Designing a minibinder for a VRR-NUC domain-containing protein

The target is a VRR-NUC domain-containing protein from the Bacteroidota/Chlorobiota group.

Target sequence: MRESDIQRKILKYLESQGGYAVKVVVANRSGVPDILYCLDGEFWAFEVKSPKGKQSPLQAWNQEQIEKAGGKYFVICSIEEVKQILGEYAKRKGNLQPTPN

Starting binder sequence: GPVVEIKNKKYGLTAPVFQLKKRKGGMRTFELLIVNKKKEAVAFGFFMYFKKKLTFNPLGISKKFEKVSKEMIKKAKKALKKFIKKLLS

The two are predicted to dock like this:
Amino acid sequence: MRESDIQRKILKYLESQGGYAVKVVVANRSGVPDILYCLDGEFWAFEVKSPKGKQSPLQAWNQEQIEKAGGKYFVICSIEEVKQILGEYAKRKGNLQPTPN
Amino acid sequence: GPVVEIKNKKYGLTAPVFQLKKRKGGMRTFELLIVNKKKEAVAFGFFMYFKKKLTFNPLGISKKFEKVSKEMIKKAKKALKKFIKKLLS
């Protein structure tokens, strides 16, 4: 499955979870995450890699900047990884019913 | 929802600013996206408010939209300063 097909599926899934999901089109190559996502005051960045992909120094620098700002950065190869990440987040928040806070 | 939203009708761009959850150490962070009508980000970065100073760290700005993006960021910074002043009053 090509990275573009994976990205499209991820965007659709993220939208189904109620957040604000966008595809990043600023980079003409590596360095910036592919997908940005805002949900419940959290900021998520997803870098979609094929199994052969390797993180570049610029990607590592962008990850560091995002994490310093309080965002979450994930390198993933599949929508299943995204679902697991969001599922664990939703479990912690009690997304299936009101949380006690 | 966004706490600030800047629009540029000429280029069909919208710049929502989202407040992120409060972090330890008194820093407040905000994500700015500049998006086109296809919901694609042509620019993005973070505002950081710390010790009464608001700074912007861009992580990506499209060359094609660089000038207009910088203008929108400047407007977003102004509006965000007003929001923060109200929030802390």
């Amino acid at each position: 499955m090509r990275e573009s097909d994976i990205q499209r599926k991820i965007l659709k899934y993220l939208e189904s979870q109620g957040g604000y999901a966008v595809k990043v089109v600023v980079a003409n190559r590596s360095g910036v995450p592919d997908i940005l996502y805002c949900l419940d005051g959290e900021f998520w960045a997803f870098e979609v890699k094929s199994p052969k992909g390797k993180q570049s120094p610029l990607q590592a620098w962008n990850q560091e900047q995002i994490e310093k700002a309080g965002g979450k950065y994930f390198v993933i190869c599949s929508i299943e990884e995204v679902k697991q990440i969001l599922g664990e987040y939703a479990k912690r928040k009690g997304n299936l019913q009101p949380t006690p806070n | 929802g966004p706490v600030v939203e800047i629009k540029n009708k000429k280029y069909g761009l919208t710049a929502p600013v989202f407040q992120l959850k409060k972090r330890k150490g008194g820093m407040r962070t905000f994500e700015l996206l500049i998006v086109n009508k296809k919901k694609e980000a042509v620019a993005f970065g973070f505002f950081m408010y710390f010790k009464k100073k608001l700074t912007f760290n861009p992580l990506g700005i499209s060359k094609k939209f660089e000038k207009v993006s910088k203008e929108m960021i400047k407007k977003a910074k102004k509006a965000l300063k007003k929001f923060i002043k109200k929030l802390l009053s």

All structures and effects on binding described here are computed predictions, not measurements.

1. Problem: Binder P16, on the second strand, grazes target Y20, while binder loop residue R23 hydrogen-bonds to the backbone of target A69 and rests against G70. What do P16Y and R23H do? Solution: Predicted binding is weaker, so the starting design stays. The variant cannot be placed reliably on the target. The shorter histidine may miss the backbone, or the tyrosine may fit poorly, but the two effects cannot be separated.

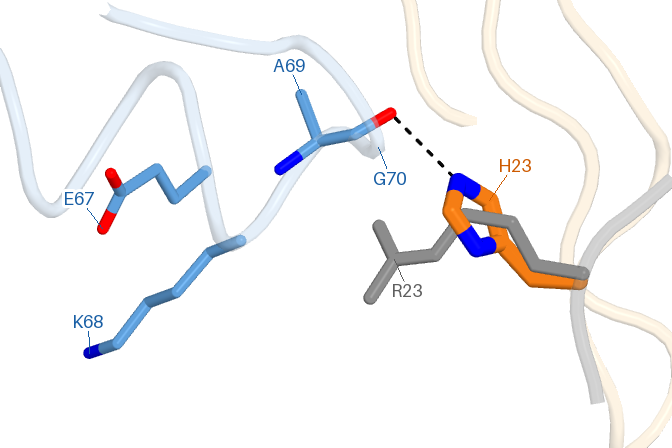
R23H near target E67, K68, A69 and G70, with the old side chain gray, the new one orange and target residues blue. These views use one predicted model apiece and draw its polar contacts as dashes; a bond that most other predictions lack is treated as absent in the text.

2. Problem: Binder L33, on the third strand, lies against target Y20, and binder V42, on the fourth, skims target V25 and V26. How do L33M and V42Q fare? Solution: Computed binding goes down sharply, and both changes are dropped. No dependable complex emerges. A flexible methionine and a polar glutamine may suit these greasy surfaces less well than compact, branched side chains.

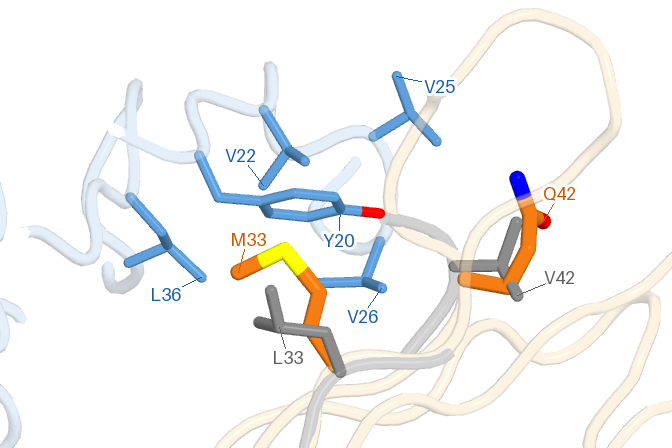
L33M and V42Q, laid onto the earlier design's pose, near target Y20, V22, V25, V26 and L36.

3. Problem: Binder loop residue L20 touches target F43, and binder K39, on the fourth strand, touches target Y20. What follows from L20N and K39R? Solution: Predicted binding is much stronger, making this the best design so far. Binder N20 still meets target F43 and adds a hydrogen bond to the backbone of G70, a target residue that binder R23 no longer leans on. Binder R39 spans target Y20 and V22. The amide's new bond and arginine's broad, flat end could both contribute.

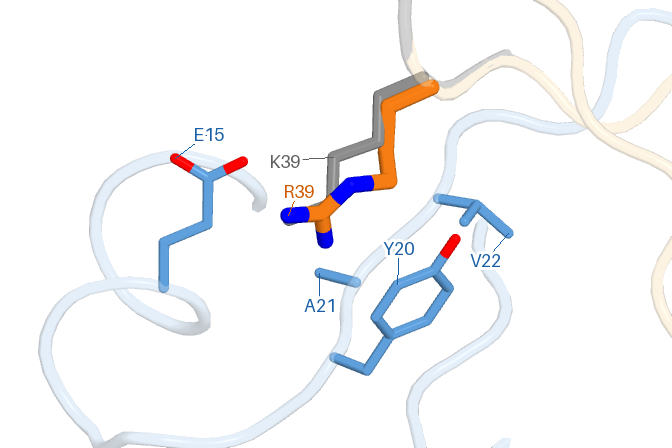
K39R beside target E15, Y20, A21 and V22.

4. Problem: Binder loop residue S62 brushes target V26 and A27, while L87, in the binder's helix, has no lasting contact with the target. What happens with S62L and L87K? Solution: The variant comes out far behind in the prediction and is discarded. Its placement is too uncertain to show contacts. Leucine might crowd the loop, or lysine might disturb the packing of the binder's own helix.

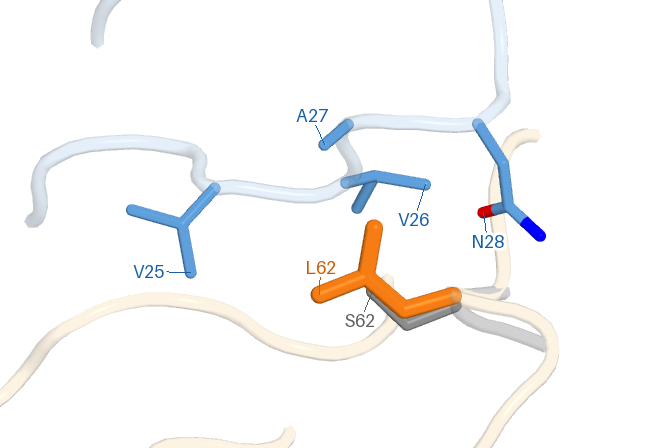
S62L, laid onto the earlier design's pose, near target V25, V26, A27 and N28.

5. Problem: Binder F18, on the second strand, covers target Y20 and C38, and binder F46, on the fourth, meets target F43, I66 and A69. What is the effect of F18M and F46L? Solution: Predicted binding is much weaker, so both phenylalanines stay. The model finds no trustworthy arrangement of the two proteins. Removing both rings probably costs hydrophobic packing, although this does not show that each ring is needed.

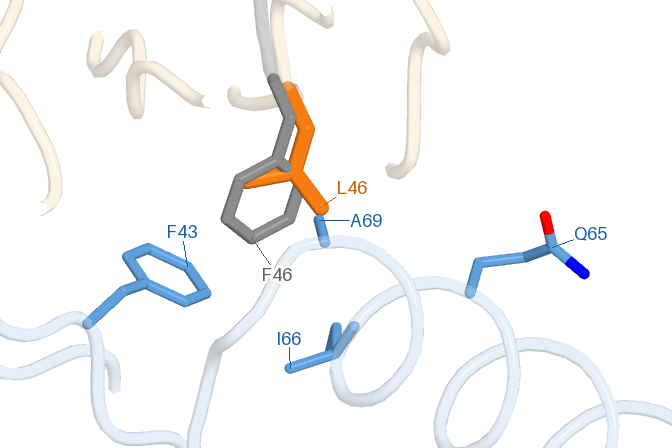
F46L with target F43, Q65, I66 and A69.

6. Problem: Binder E31, on the third strand, sits against target F43, while binder Y49, on the fourth, makes no consistent target contact. Where do E31P and Y49F leave the design? Solution: Computed binding goes up, and both changes are carried forward. Binder P31 still touches target F43, binder F49 stays out of the interface, and binder A41 loses its packing against target V22. The contacts do not explain the gain, though removing a charge from beside an aromatic ring may help.

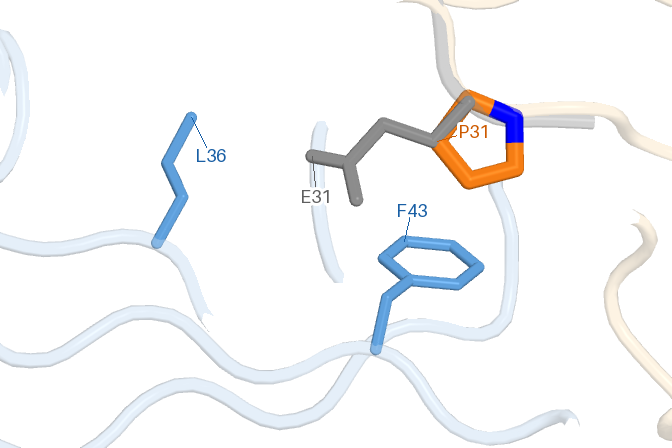
E31P next to target L36 and F43.

7. Problem: Binder R39 lies across target Y20 and V22 and shares a backbone hydrogen bond with target K23. Binder loop residue K51 has no regular target partner. What do R39K and K51G bring? Solution: The pair falls far behind the best design so far in the prediction and is not kept. No reliable bound position is found. Lysine may cover the patch less well than arginine, and glycine may also loosen the loop.

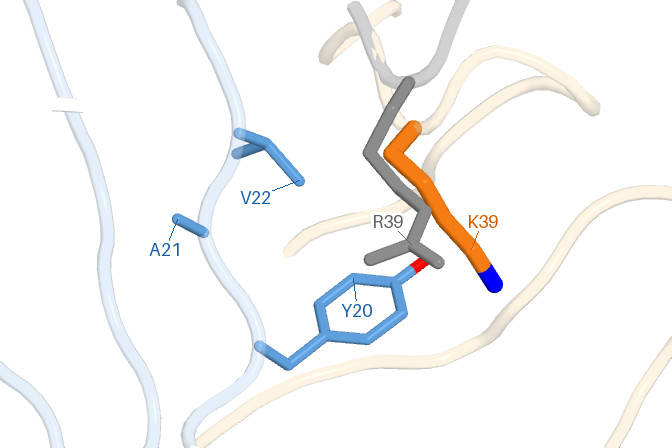
R39K, laid onto the earlier design's pose, near target Y20, A21 and V22.

8. Problem: Binder T29, on the third strand, touches target A69 and hydrogen-bonds to its backbone, while binder loop residue K38 makes no lasting target contact. How does the design respond to T29S and K38N? Solution: Predicted binding is about the same, and neither change is adopted here. Binder S29 preserves both interactions, suggesting that the hydroxyl matters more than threonine's methyl group. Binder N38 remains unengaged, and a new salt bridge from binder R39 to target E15 brings no evident net benefit.

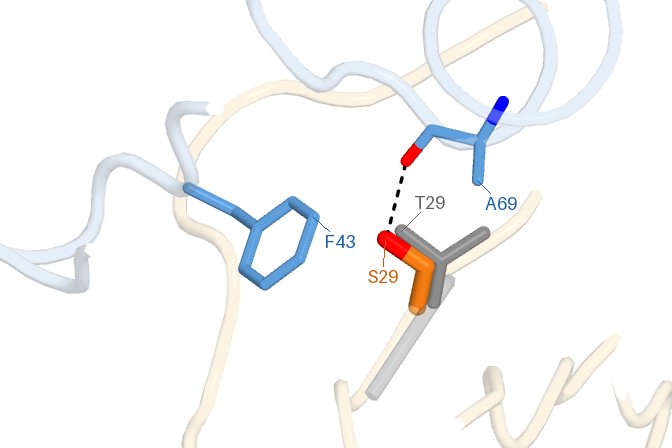
T29S beside target F43 and A69.

9. Problem: Binder P16 now rests on target Y20, and binder S62 only grazes target V26. What comes of P16I and S62Y? Solution: Computed binding goes down, and the changes are set aside. Binder I16 still meets target Y20, while the large binder Y62 merely brushes target V25 and V26. Binder R39 gains a salt bridge to target E15 but leaves target V22. That lost packing, or bulk in the loop, may account for the decline.

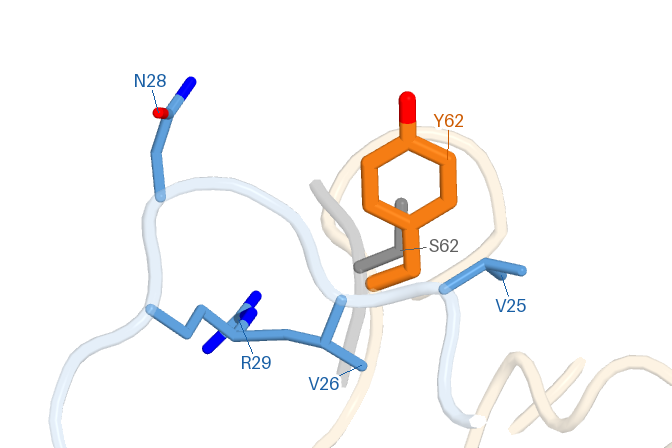
S62Y near target V25, V26, N28 and R29.

10. Problem: Binder R39 covers target Y20 and V22, and binder L59, on the fifth strand, nestles against W61, Q65 and I66 of a target helix. What do R39L and L59V do? Solution: Predicted binding is much weaker, and the variant is dropped. Binder L39 retains only the backbone bond to target K23, and binder V59 trades the helix contacts for a backbone hydrogen bond to target R29. Binder K21 and V35 pick up target D40 and Y20, respectively, but this apparently cannot offset the packing lost by the two shorter side chains.

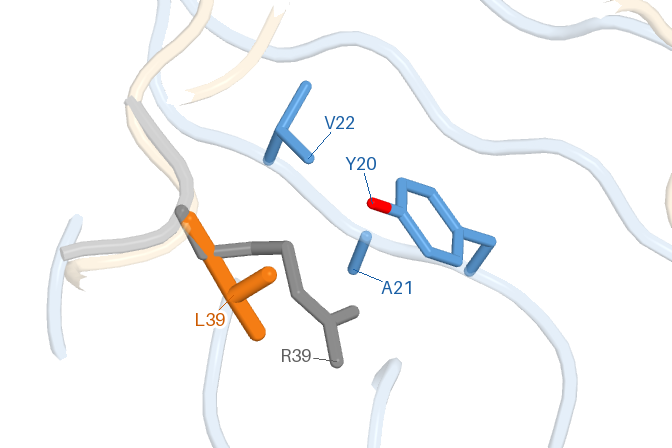
R39L with target Y20, A21 and V22.

11. Problem: Binder P31 and F46 both touch target F43, and the latter also reaches target I66 and A69. How do P31L and F46L compare with the best design so far? Solution: They come out about level in the prediction and are not retained. Both leucines contact target F43, but binder L46 misses target I66. Binder K22 gains a salt bridge with target E42, and binder A41 replaces binder V35 against target V22. The gains and losses may cancel.

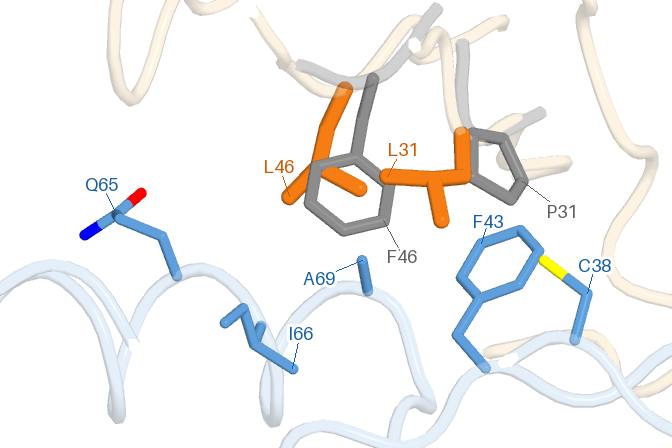
F46L and P31L among target C38, F43, Q65, I66 and A69.

12. Problem: Binder T29 hydrogen-bonds to the backbone of target A69, and binder P31 leans on target F43. What happens when T29S and P31L are combined? Solution: Predicted binding is stronger, and this becomes the best design so far. Both positions keep their partners. New hydrogen bonds link binder K24 to the backbone of target E67 and binder N57 to target Q65, while binder A41 again takes over from V35 at target V22. Leucine suits a strand better than proline and may, together with serine, let the sheet settle against the target helix.

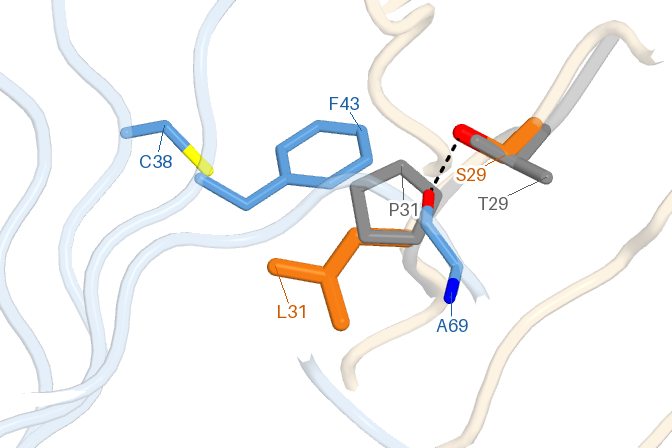
T29S and P31L beside target C38, F43 and A69.

13. Problem: Binder R23 now has no persistent target contact, while binder F46 still meets target F43, I66 and A69. What results from R23M and F46L? Solution: Computed binding is essentially unchanged, so neither is kept. Binder M23 reaches target A69, but binder L46 gives up target I66, and binder K24 loses its bond to target E67. Leucine seems tolerable at position 46 here, though the methionine could be masking a cost.

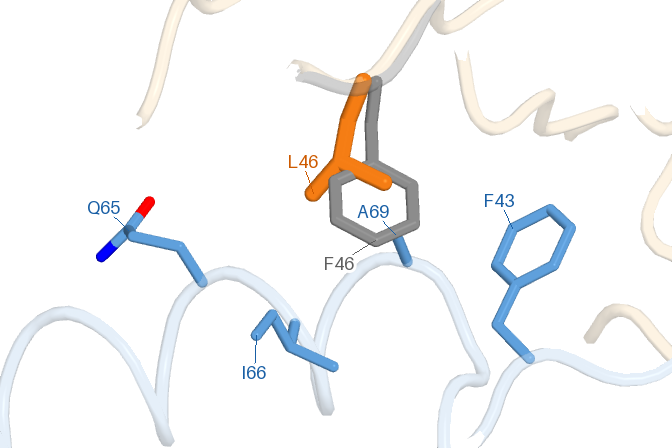
F46L near target F43, Q65, I66 and A69.

14. Problem: Binder E40, on the fourth strand, lies against target V25, and binder S62 skims target V26. How do E40S and S62D fare? Solution: Predicted binding holds about steady, and the best design so far stands. Binder S40 still touches target V25. Binder D62 settles against target V26 and hydrogen-bonds to the backbone of A27, but the bond between binder N57 and target Q65 disappears, perhaps balancing the gain.

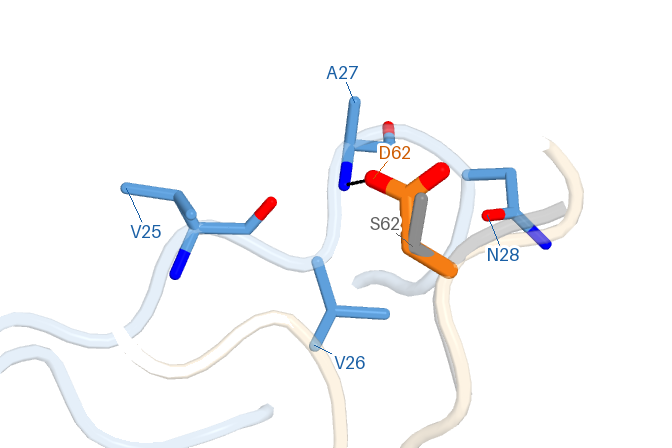
S62D with target V25, V26, A27 and N28.

15. Problem: Binder loop residue K21 touches target G41 and pairs with its backbone, while binder loop residue M27 brushes target K68 and A69. What is the effect of K21R and M27R? Solution: The prediction is roughly a tie, and the changes are left out. Binder R21 keeps those contacts and forms a salt bridge with target E42, but also approaches the positive target K93. Binder R27 finds no steady partner. Binder R39 regains its backbone bond to target K23, while binder K24 and M48 lose target E67 and A69, respectively. Repulsion and lost contacts plausibly offset the new bonds.

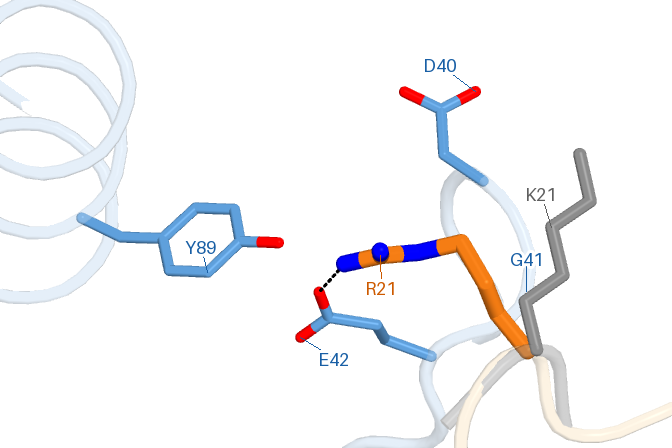
K21R near target D40, G41, E42 and Y89.

16. Problem: Binder R39 stretches over target Y20 and V22, and binder S62 lightly touches target V26. What follows from R39A and S62R? Solution: Computed binding goes down steeply, and both are discarded. Binder A39 only grazes target V22 and K23, and binder R62 makes little contact with target V25 and V26. Uncovering target Y20 is a likely cause, though a bulky residue at binder position 62 may add to the loss.

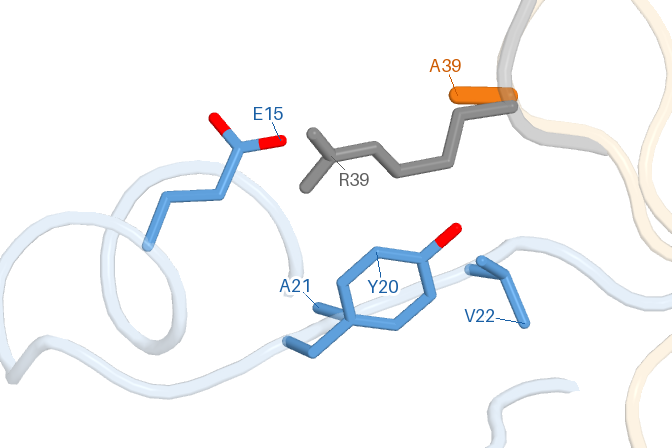
R39A beside target E15, Y20, A21 and V22.

The best design overall comes from trial 12 and carries L20N, T29S, E31L, K39R and Y49F. Its predicted binding is much stronger than that of the start, and its interface is modelled with confidence.

Final binder sequence: GPVVEIKNKKYGLTAPVFQNKKRKGGMRSFLLLIVNKKREAVAFGFFMFFKKKLTFNPLGISKKFEKVSKEMIKKAKKALKKFIKKLLS

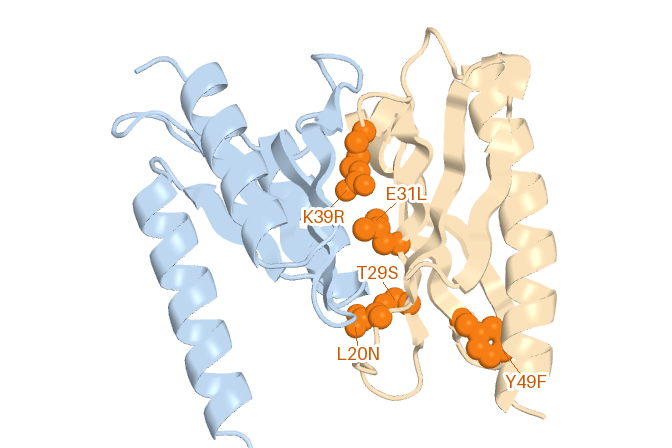
The whole final complex, with the target pale blue, the binder pale orange and side chains that differ from the start as orange spheres.

The predictions favor a binder that pairs backbones with a target strand, through binder A41 and target K23 and V25, and covers the neighbouring surface with hydrophobic side chains. Binder F18 and L33 meet target Y20, binder L31 and F46 meet target F43, binder F44 covers target V24, V32, P33 and L36, and binder L59 rests on target W61 and Q65. Arginine appears best at binder position 39, spanning target Y20 and V22. Around this core, the favored side chains are hydrogen-bond donors: binder N20, K24 and S29 reach the backbone of target G70, E67 and A69, and binder N57 reaches target Q65.

The predictions argue against replacing binder R39, placing bulky residues at binder position 62, or removing the binder's F18 and F46 rings together. Variants altering binder P16, L33 with V42, or L59 also fall behind, and extra salt bridges show no clear benefit. Because every trial pairs two changes, these preferences at single positions remain inferences.